Sequence variants of a nanobody against a LAGLIDADG homing endonuclease

A protein surface that mixes apolar and charged groups poses a chemical problem, because a binder that drives water from the former risks leaving the latter buried without partners. The site examined here was of this kind, with aromatic and aliphatic side chains lying among basic and acidic ones on a largely helical face. It belonged to a homing endonuclease LAGLIDADG domain-containing protein from Thermofilaceae, and the binder was a nanobody (VHH). All structures and binding outcomes described here were computed rather than measured.

The target sequence, possibly a single domain of the protein, was: MSREPLRRVSYTERKSKKAEHGGVVQVCHFYPYTYSKKPEVSAVCPWSELVLFAESLGARLSGKRSLRVGDGVYKRLLVFGVVRERIRDPSKAGELREIVAGLDEYELHFWFAKFIAATERGRQALNRPARAFRVLYGLD

The starting nanobody was: EVQLVESGGGLVQPGRSLTLSCAASGFTVERNLMGWYRQAPGKQRELVAAILMRRIRYADSVKGRFTISRDNAKNSIYLQMNSLRPEDTALYYCAALDLLSMTEYWGQGTQVTVSS

Co-folded model of the target and the binder:
Amino acid sequence: MSREPLRRVSYTERKSKKAEHGGVVQVCHFYPYTYSKKPEVSAVCPWSELVLFAESLGARLSGKRSLRVGDGVYKRLLVFGVVRERIRDPSKAGELREIVAGLDEYELHFWFAKFIAATERGRQALNRPARAFRVLYGLD
Amino acid sequence: EVQLVESGGGLVQPGRSLTLSCAASGFTVERNLMGWYRQAPGKQRELVAAILMRRIRYADSVKGRFTISRDNAKNSIYLQMNSLRPEDTALYYCAALDLLSMTEYWGQGTQVTVSS
């Protein structure tokens, strides 16, 4: 059986006017194909947290600022990143990781599709479905 | 116009059961976040149970005693409350969050009183 094409996740750093973390935030970019030039979603999420989650799902880091992952891992990382950006308490990142890892395929597809559809209206449109996620899973 | 109408509250003795109902109109329960909240005098309103799709969340204080359910054909949600305690005494609200507009809708509440 041939393997499905890999999807790509990477990050860039952006200067922040809030100097609390040295004035730098990491923005994770989710690309539907390894060759894509434009991400379908971007989310402010510490790269180390995204990598930790990917490794717990069996992915291996390529040693650069990017991951190449299969469809199921990609969808979980995207859902994690979108919700993580909107969590006020960083200590809940571990709980979020466990919740997203435990979504069955139906639930995962539902949230992934909601987030993808929302991005067509801009980043602020992600706030609604991400809030519903947080309320439902006790991360509000 | 969206309306959420609660029913089923009342005065009951500790250890007994009640079922609350919430009928929705102008709004579809199937595709949105639905929940039960309660507020006792002098306390903040708190989540009791929430449902979206097949996922359900309960407050720790009611887990194992209360059950939320949804009937899409009747466009309604329910709260089955078993093993009621005096601390469950509160005004119970049906609530909805429209995932498109982020508008919250609230019913007027139904009183549940648990006492001897």
């Amino acid at each position: 059986m041939s393997r499905e094409p890999l999807r790509r996740v990477s990050y860039t750093e952006r200067k922040s006017k809030k100097a609390e973390h040295g004035g730098v935030v990491q923005v994770c970019h989710f690309y539907p194909y390894t060759y894509s030039k434009k991400p379908e979603v971007s989310a402010v999420c510490p790269w180390s947290e995204l990598v930790l989650f990917a490794e717990s799902l069996g992915a291996r880091l390529s040693g650069k600022r990017s991951l190449r992952v299969g469809d199921g891992v990609y969808k979980r990382l995207l859902v994690f990143g979108v919700v993580r950006e909107r969590i006020r308490d960083p200590s809940k990142a571990g709980e979020l990781r466990e919740i997203v890892a435990g979504l069955d395929e139906y639930e995962l597809h539902f949230w992934f599709a909601k987030f993808i559809a929302a991005t067509e209206r801009g980043r602020q449109a992600l706030n609604r479905p991400a809030r519903a996620f947080r309320v439902l899973y006790g991360l509000d | 116009e969206v309306q959420l109408v609660e029913s089923g509250g009342g005065l009951v003795q500790p250890g007994r059961s009640l079922t609350l109902s919430c009928a929705a109109s102008g709004f579809t329960v199937e595709r949105n976040l639905m929940g039960w909240y309660r507020q006792a005098p002098g306390k903040q309103r708190e989540l009791v149970a929430a449902i979206l799709m097949r996922r359900i969340r309960y407050a720790d204080s009611v887990k194992g005693r209360f059950t939320i359910s949804r009937d899409n054909a009747k466009n309604s949600i329910y709260l089955q409350m078993n093993s009621l305690r005096p601390e469950d005494t509160a005004l119970y609200y049906c609530a909805a969050l429209d995932l498109l507009s982020m508008t919250e809708y609230w019913g007027q509440g139904t009183q549940v009183t648990v006492s001897s």

Residues were numbered sequentially along each chain, not by an antibody scheme. Every mutation was made in the binder, and each mutant was compared with the baseline, meaning the best design up to that point.

Ile51 to Leu, in CDR2, left predicted binding about level with the baseline. Both side chains only grazed the target's Leu136, so exchanging one isomer for the other probably changed little at the interface. Ile51 was retained.

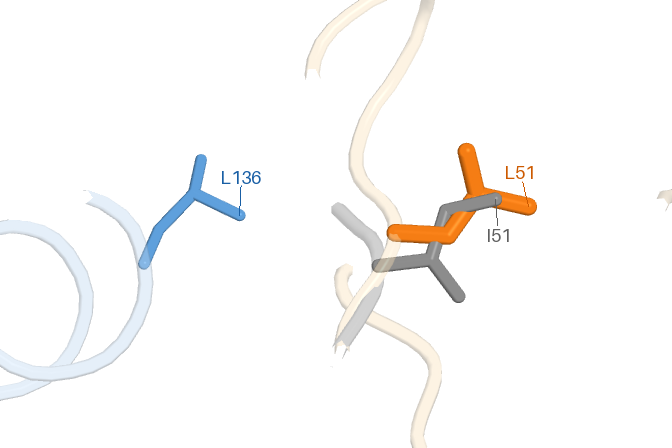
Ile51 to Leu beside the target's Leu136, with the old side chain in gray, the new one in orange and the target residue in blue. Each close-up shows one of several predicted models, with close polar atoms joined by dashes; a bond that most other predictions lack is treated as absent in the text.

Engineered into the baseline, the Arg57 to Phe mutation in CDR2 was predicted to loosen binding. The arginine had hydrogen-bonded to the backbone of the target's Val135, rested against Leu136 and Gly138, and formed a salt bridge with Asp140. A phenyl ring can supply neither the hydrogen bond nor the charge, which may explain the loss, although the mutant could not be placed reliably on the target. Arg57 stayed.

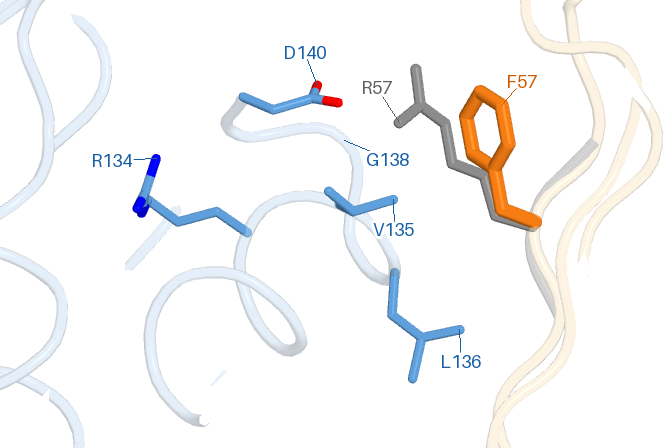
Arg57 to Phe, laid onto the baseline's pose, with the target's Arg134, Val135, Leu136, Gly138 and Asp140.

Glu104 to Tyr, in CDR3, rendered the nanobody a less potent binder than the baseline in the prediction. The glutamate had paired with the target's Arg131, and a neutral tyrosine presumably forfeited that attraction. No dependable model of the mutant complex emerged, and the glutamate was kept.

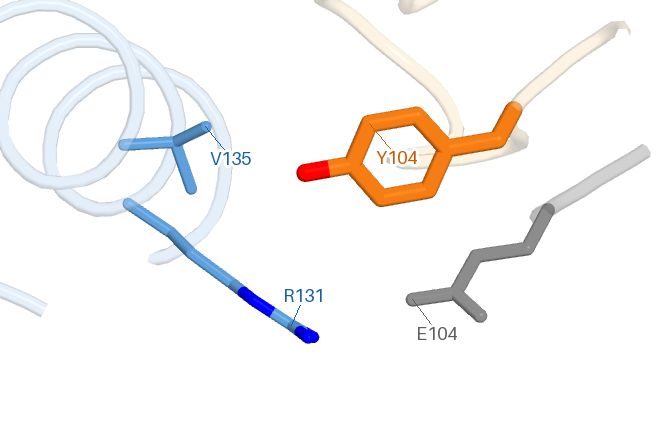
Glu104 to Tyr on the binder, with the target's Arg131 and Val135.

With Arg31 changed to Asp in CDR1, the baseline was predicted to be outperformed. The arginine had made no steady contact, whereas the aspartate lightly brushed the target's Phe110 and Lys114. Elsewhere, the binder's Leu100 gained a backbone hydrogen bond to the target's Arg121. Replacing a positive charge with a negative one near a lysine may have eased the approach to this basic part of the site. The mutant became the baseline.

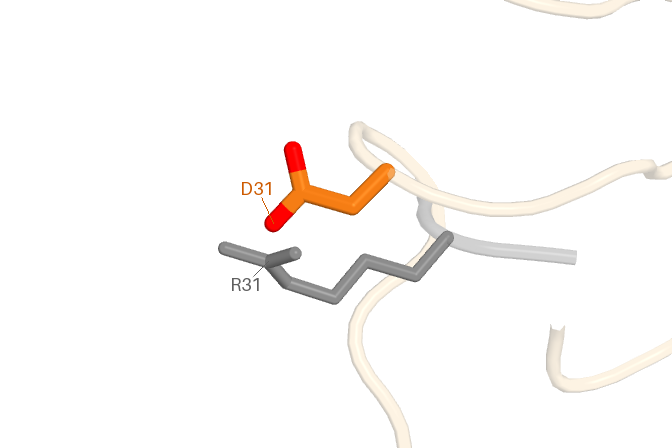
Arg31 to Asp, with no target residue near enough to be drawn.

Arg57 to Phe, now made alongside Asp31, lowered predicted binding relative to the new baseline. The arginine had still engaged the target's Val135, Leu136, Gly138 and Asp140, and the mutant again lacked a trustworthy pose. The gain from CDR1 apparently did not make those contacts dispensable, and the mutation was discarded.

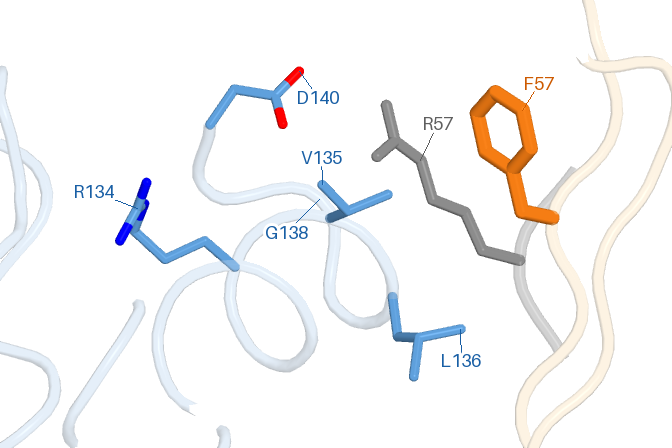
Arg57 to Phe, with the target's Arg134, Val135, Leu136, Gly138 and Asp140.

Introduced into CDR3, the Asp98 to Leu mutation greatly tightened predicted binding over the baseline. The aspartate had no stable partner on the target, and the leucine only skimmed the target's Arg128, so direct contact hardly explained the size of the gain. Other packing changed, however: the binder's Leu33, Met53 and Leu97 gained contacts with the target's Val135, Trp111 and Arg131, respectively, while the binder's Met102 left the target's Arg128 and Pro129. Removing a carboxylate that is costly to desolvate may have let the loops settle more closely. Leu98 was carried forward with Asp31.

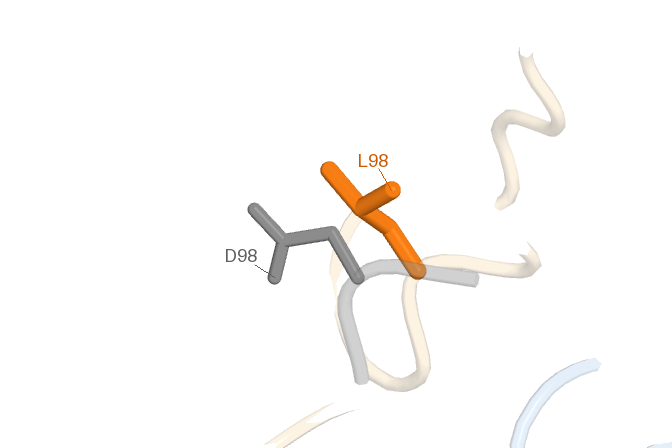
Asp98 to Leu, with no target residue close enough to be shown.

Met53 to Arg, in CDR2, was expected to render the binder far less potent than the baseline. The methionine had lain against the target's Tyr106, Glu107, Phe110 and Trp111, whereas the arginine reached only Tyr106, through packing and a hydrogen bond. The binder's Leu33 and Leu97 also lost packing, although its Met102 regained its earlier contacts. This largely aromatic patch seemed to suit a flexible thioether better than a charged group, and Met53 was retained.

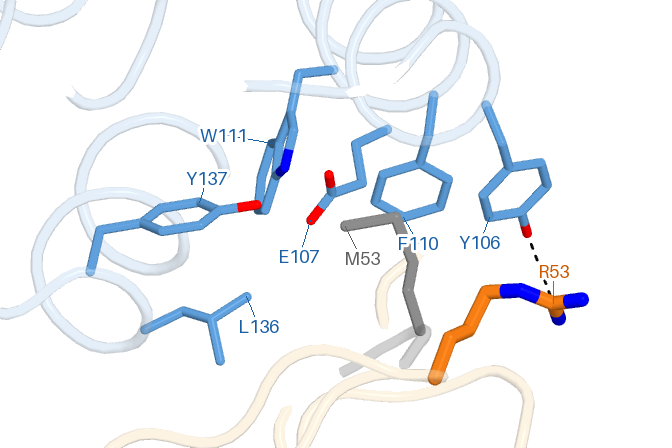
Met53 to Arg, with the target's Tyr106, Glu107, Phe110, Trp111, Leu136 and Tyr137.

When Arg57 was changed to Leu, the baseline remained by far the better predicted binder. No reliable pose was obtained for the mutant. Leucine might in principle pack against the target's Leu136, but it cannot bond to the Val135 backbone or pair with Asp140, which suggested that apolar contact alone was insufficient here. The mutation was dropped.

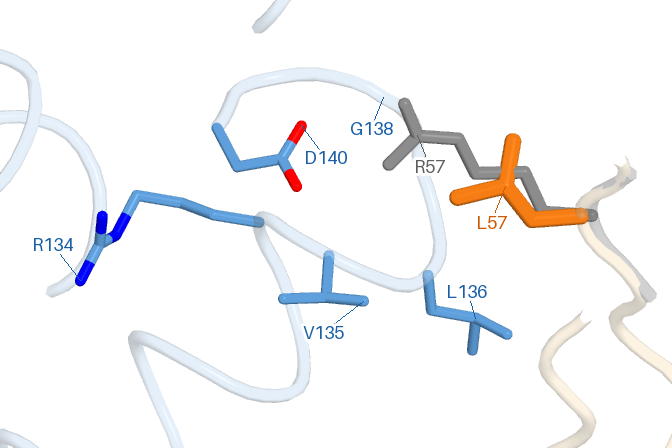
Arg57 to Leu, laid onto the baseline's pose, with the target's Arg134, Val135, Leu136, Gly138 and Asp140.

Leu52 to Tyr, in CDR2, sent predicted binding far below the baseline. The leucine had nestled against the target's Phe110, Trp111 and Leu136, and the mutant could not be positioned with any certainty. A longer, rigid ring with a polar hydroxyl probably fitted poorly into this apolar space. Leu52 was kept.

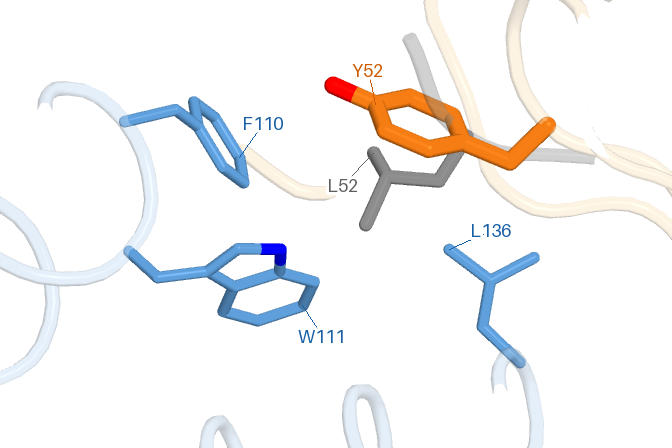
Leu52 to Tyr, with the target's Phe110, Trp111 and Leu136.

Built into the baseline, the Met53 to Gly mutation severely loosened modelled binding. Glycine kept none of the methionine's contacts with the target's Tyr106, Glu107, Phe110 and Trp111, and the nanobody shifted on the site. Its Leu99 gained a backbone hydrogen bond to the target's Lys114 and its Met102 met the target's Pro129, but its Leu33 and Leu97 lost packing. Taken with the arginine mutant, this implied that position 53 needed apolar bulk, since merely avoiding a charge was not enough. The baseline stood.

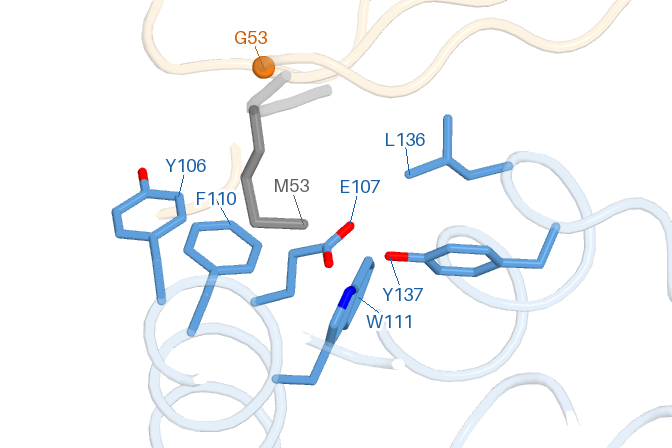
Met53 to Gly, with the target's Tyr106, Glu107, Phe110, Trp111, Leu136 and Tyr137.

Leu33 to His, in CDR1, was predicted to make the binder far less potent than the baseline. The leucine had covered the target's Ala132, Val135 and Leu136, whose side chains offer an imidazole no hydrogen-bonding partner. A polar ring was therefore a plausible mismatch, though the mutant gave no firm structure in which to check this. Leu33 stayed.

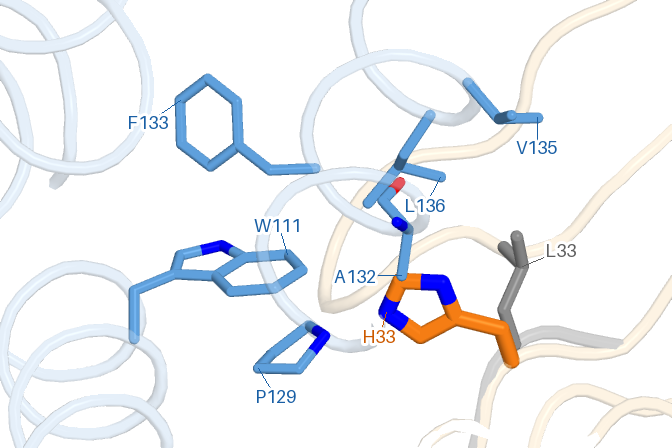
Leu33 to His, laid onto the baseline's pose, with the target's Trp111, Pro129, Ala132, Phe133, Val135 and Leu136.

Once Thr103 in CDR3 was changed to Ala, the baseline was surpassed in computed binding. The threonine had made only glancing contact with the target's Arg128, and the alanine made no steady contact, but the binder's Leu99 now packed against the target's Trp111. The benefit seemed indirect, perhaps because losing a branched side chain let the loop adjust. Ala103 joined Asp31 and Leu98 in the baseline.

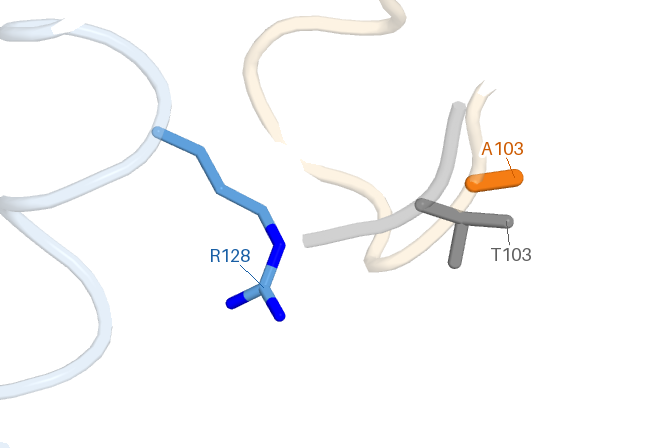
Thr103 to Ala, with the target's Arg128.

Arg57 to Tyr brought predicted binding sharply down from this baseline and yielded no convincing pose. Although tyrosine can donate a hydrogen bond, it lacks the positive charge with which arginine had paired with the target's Asp140 while also holding the Val135 backbone. Phenylalanine, leucine and tyrosine had all fared worse, which pointed to a need for arginine's combination of reach, charge and hydrogen bonding. Arg57 was again retained.

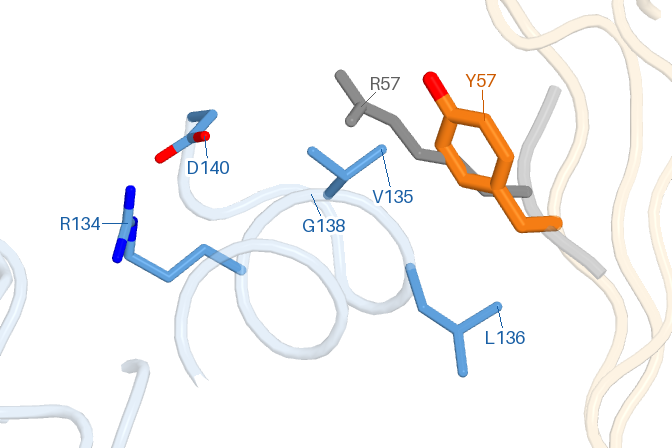
Arg57 to Tyr, with the target's Arg134, Val135, Leu136, Gly138 and Asp140.

Placed in CDR2 of the baseline, the Ala50 to Tyr mutation greatly weakened predicted binding. The alanine had only just reached the target's Leu136, and the mutant's bound position remained uncertain. Slight contact need not mean spare room, and the large ring may have collided with the target or displaced neighbouring binder side chains. Ala50 was kept.

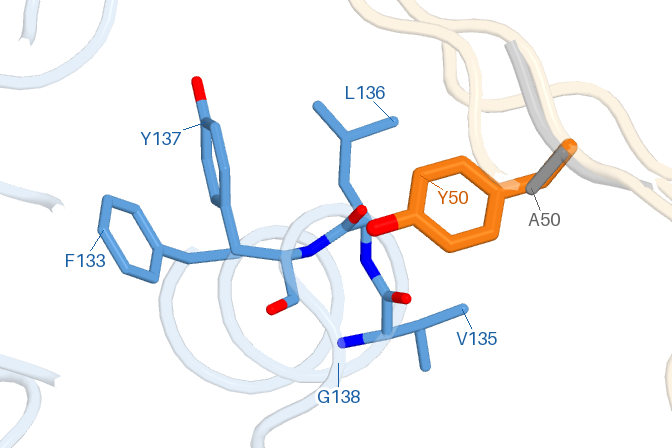
Ala50 to Tyr, laid onto the baseline's pose, with the target's Phe133, Val135, Leu136, Tyr137 and Gly138.

Glu104 to Asp was predicted to render the binder more potent than the baseline. The glutamate had formed a salt bridge with the target's Arg131 alone, whereas the aspartate bridged to Arg128 as well. The binder's Leu98 and Ala103 also gained backbone hydrogen bonds to that same Arg128, and its Arg55 gained packing against the target's Glu107. The shorter side chain kept the charge that tyrosine had lacked and apparently placed it better between the arginines. The mutation was carried forward.

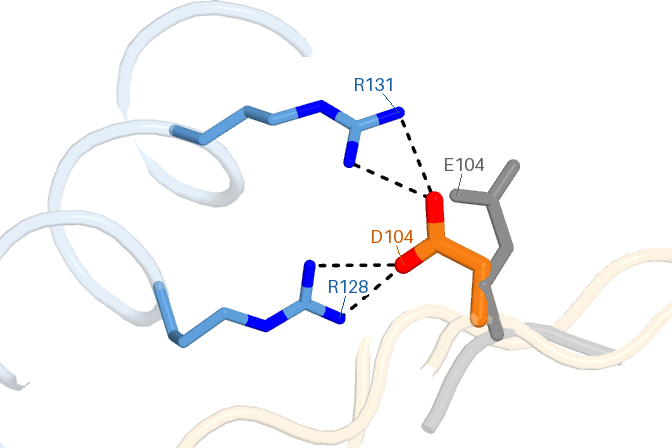
Glu104 to Asp on the binder, with the target's Arg128 and Arg131.

With Leu97 changed to Trp in CDR3, the baseline was expected to remain the better binder. The leucine had lain across the target's Arg128, Arg131 and Ala132, but the tryptophan touched only Arg128. The rigid indole was probably too broad for a space that a compact aliphatic group could fill, and the mutation was not adopted.

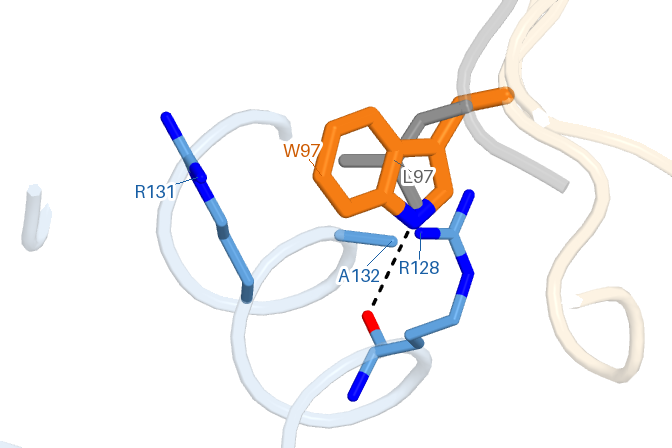
Leu97 to Trp, with the target's Arg128, Arg131 and Ala132.

The best design overall thus combined Arg31 to Asp, Asp98 to Leu, Thr103 to Ala and Glu104 to Asp. It was predicted to bind far better than the starting nanobody, and its interface was modelled with confidence.

Its sequence was: EVQLVESGGGLVQPGRSLTLSCAASGFTVEDNLMGWYRQAPGKQRELVAAILMRRIRYADSVKGRFTISRDNAKNSIYLQMNSLRPEDTALYYCAALLLLSMADYWGQGTQVTVSS

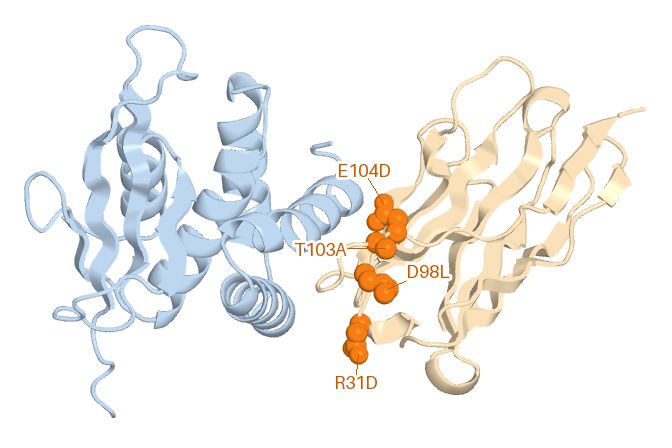
The final complex, with the target in pale blue, the binder in pale orange and the side chains that differ from the start as orange spheres.

Taken together, the predictions favored a binder with an apolar core of moderately sized side chains. The binder's Leu33, Leu52 and Met53 covered the patch formed by the target's Tyr106, Phe110, Trp111, Ala132, Val135 and Leu136, and its Leu97 extended the packing to the target's Arg128 and Arg131. The binder's Leu99 and Leu100 added contact around the target's Lys114, although neither was varied.

Around this core, the predictions favored complementary charges: arginine at binder position 57 for the target's Asp140 and Val135 backbone, and a short acid at binder position 104 for the target's Arg128 and Arg131. The binder's Arg54 and Arg55, also untested, paired with the target's own Asp104 and Glu107, respectively. Binder positions with little side-chain contact mattered too, with aspartate preferred at 31, leucine at 98 and alanine at 103. The changes to avoid were large aromatic rings at 50, 52 and 97, a polar ring at 33, a positive charge or a missing side chain at 53, and neutral replacements for the charged residues at 57 and 104.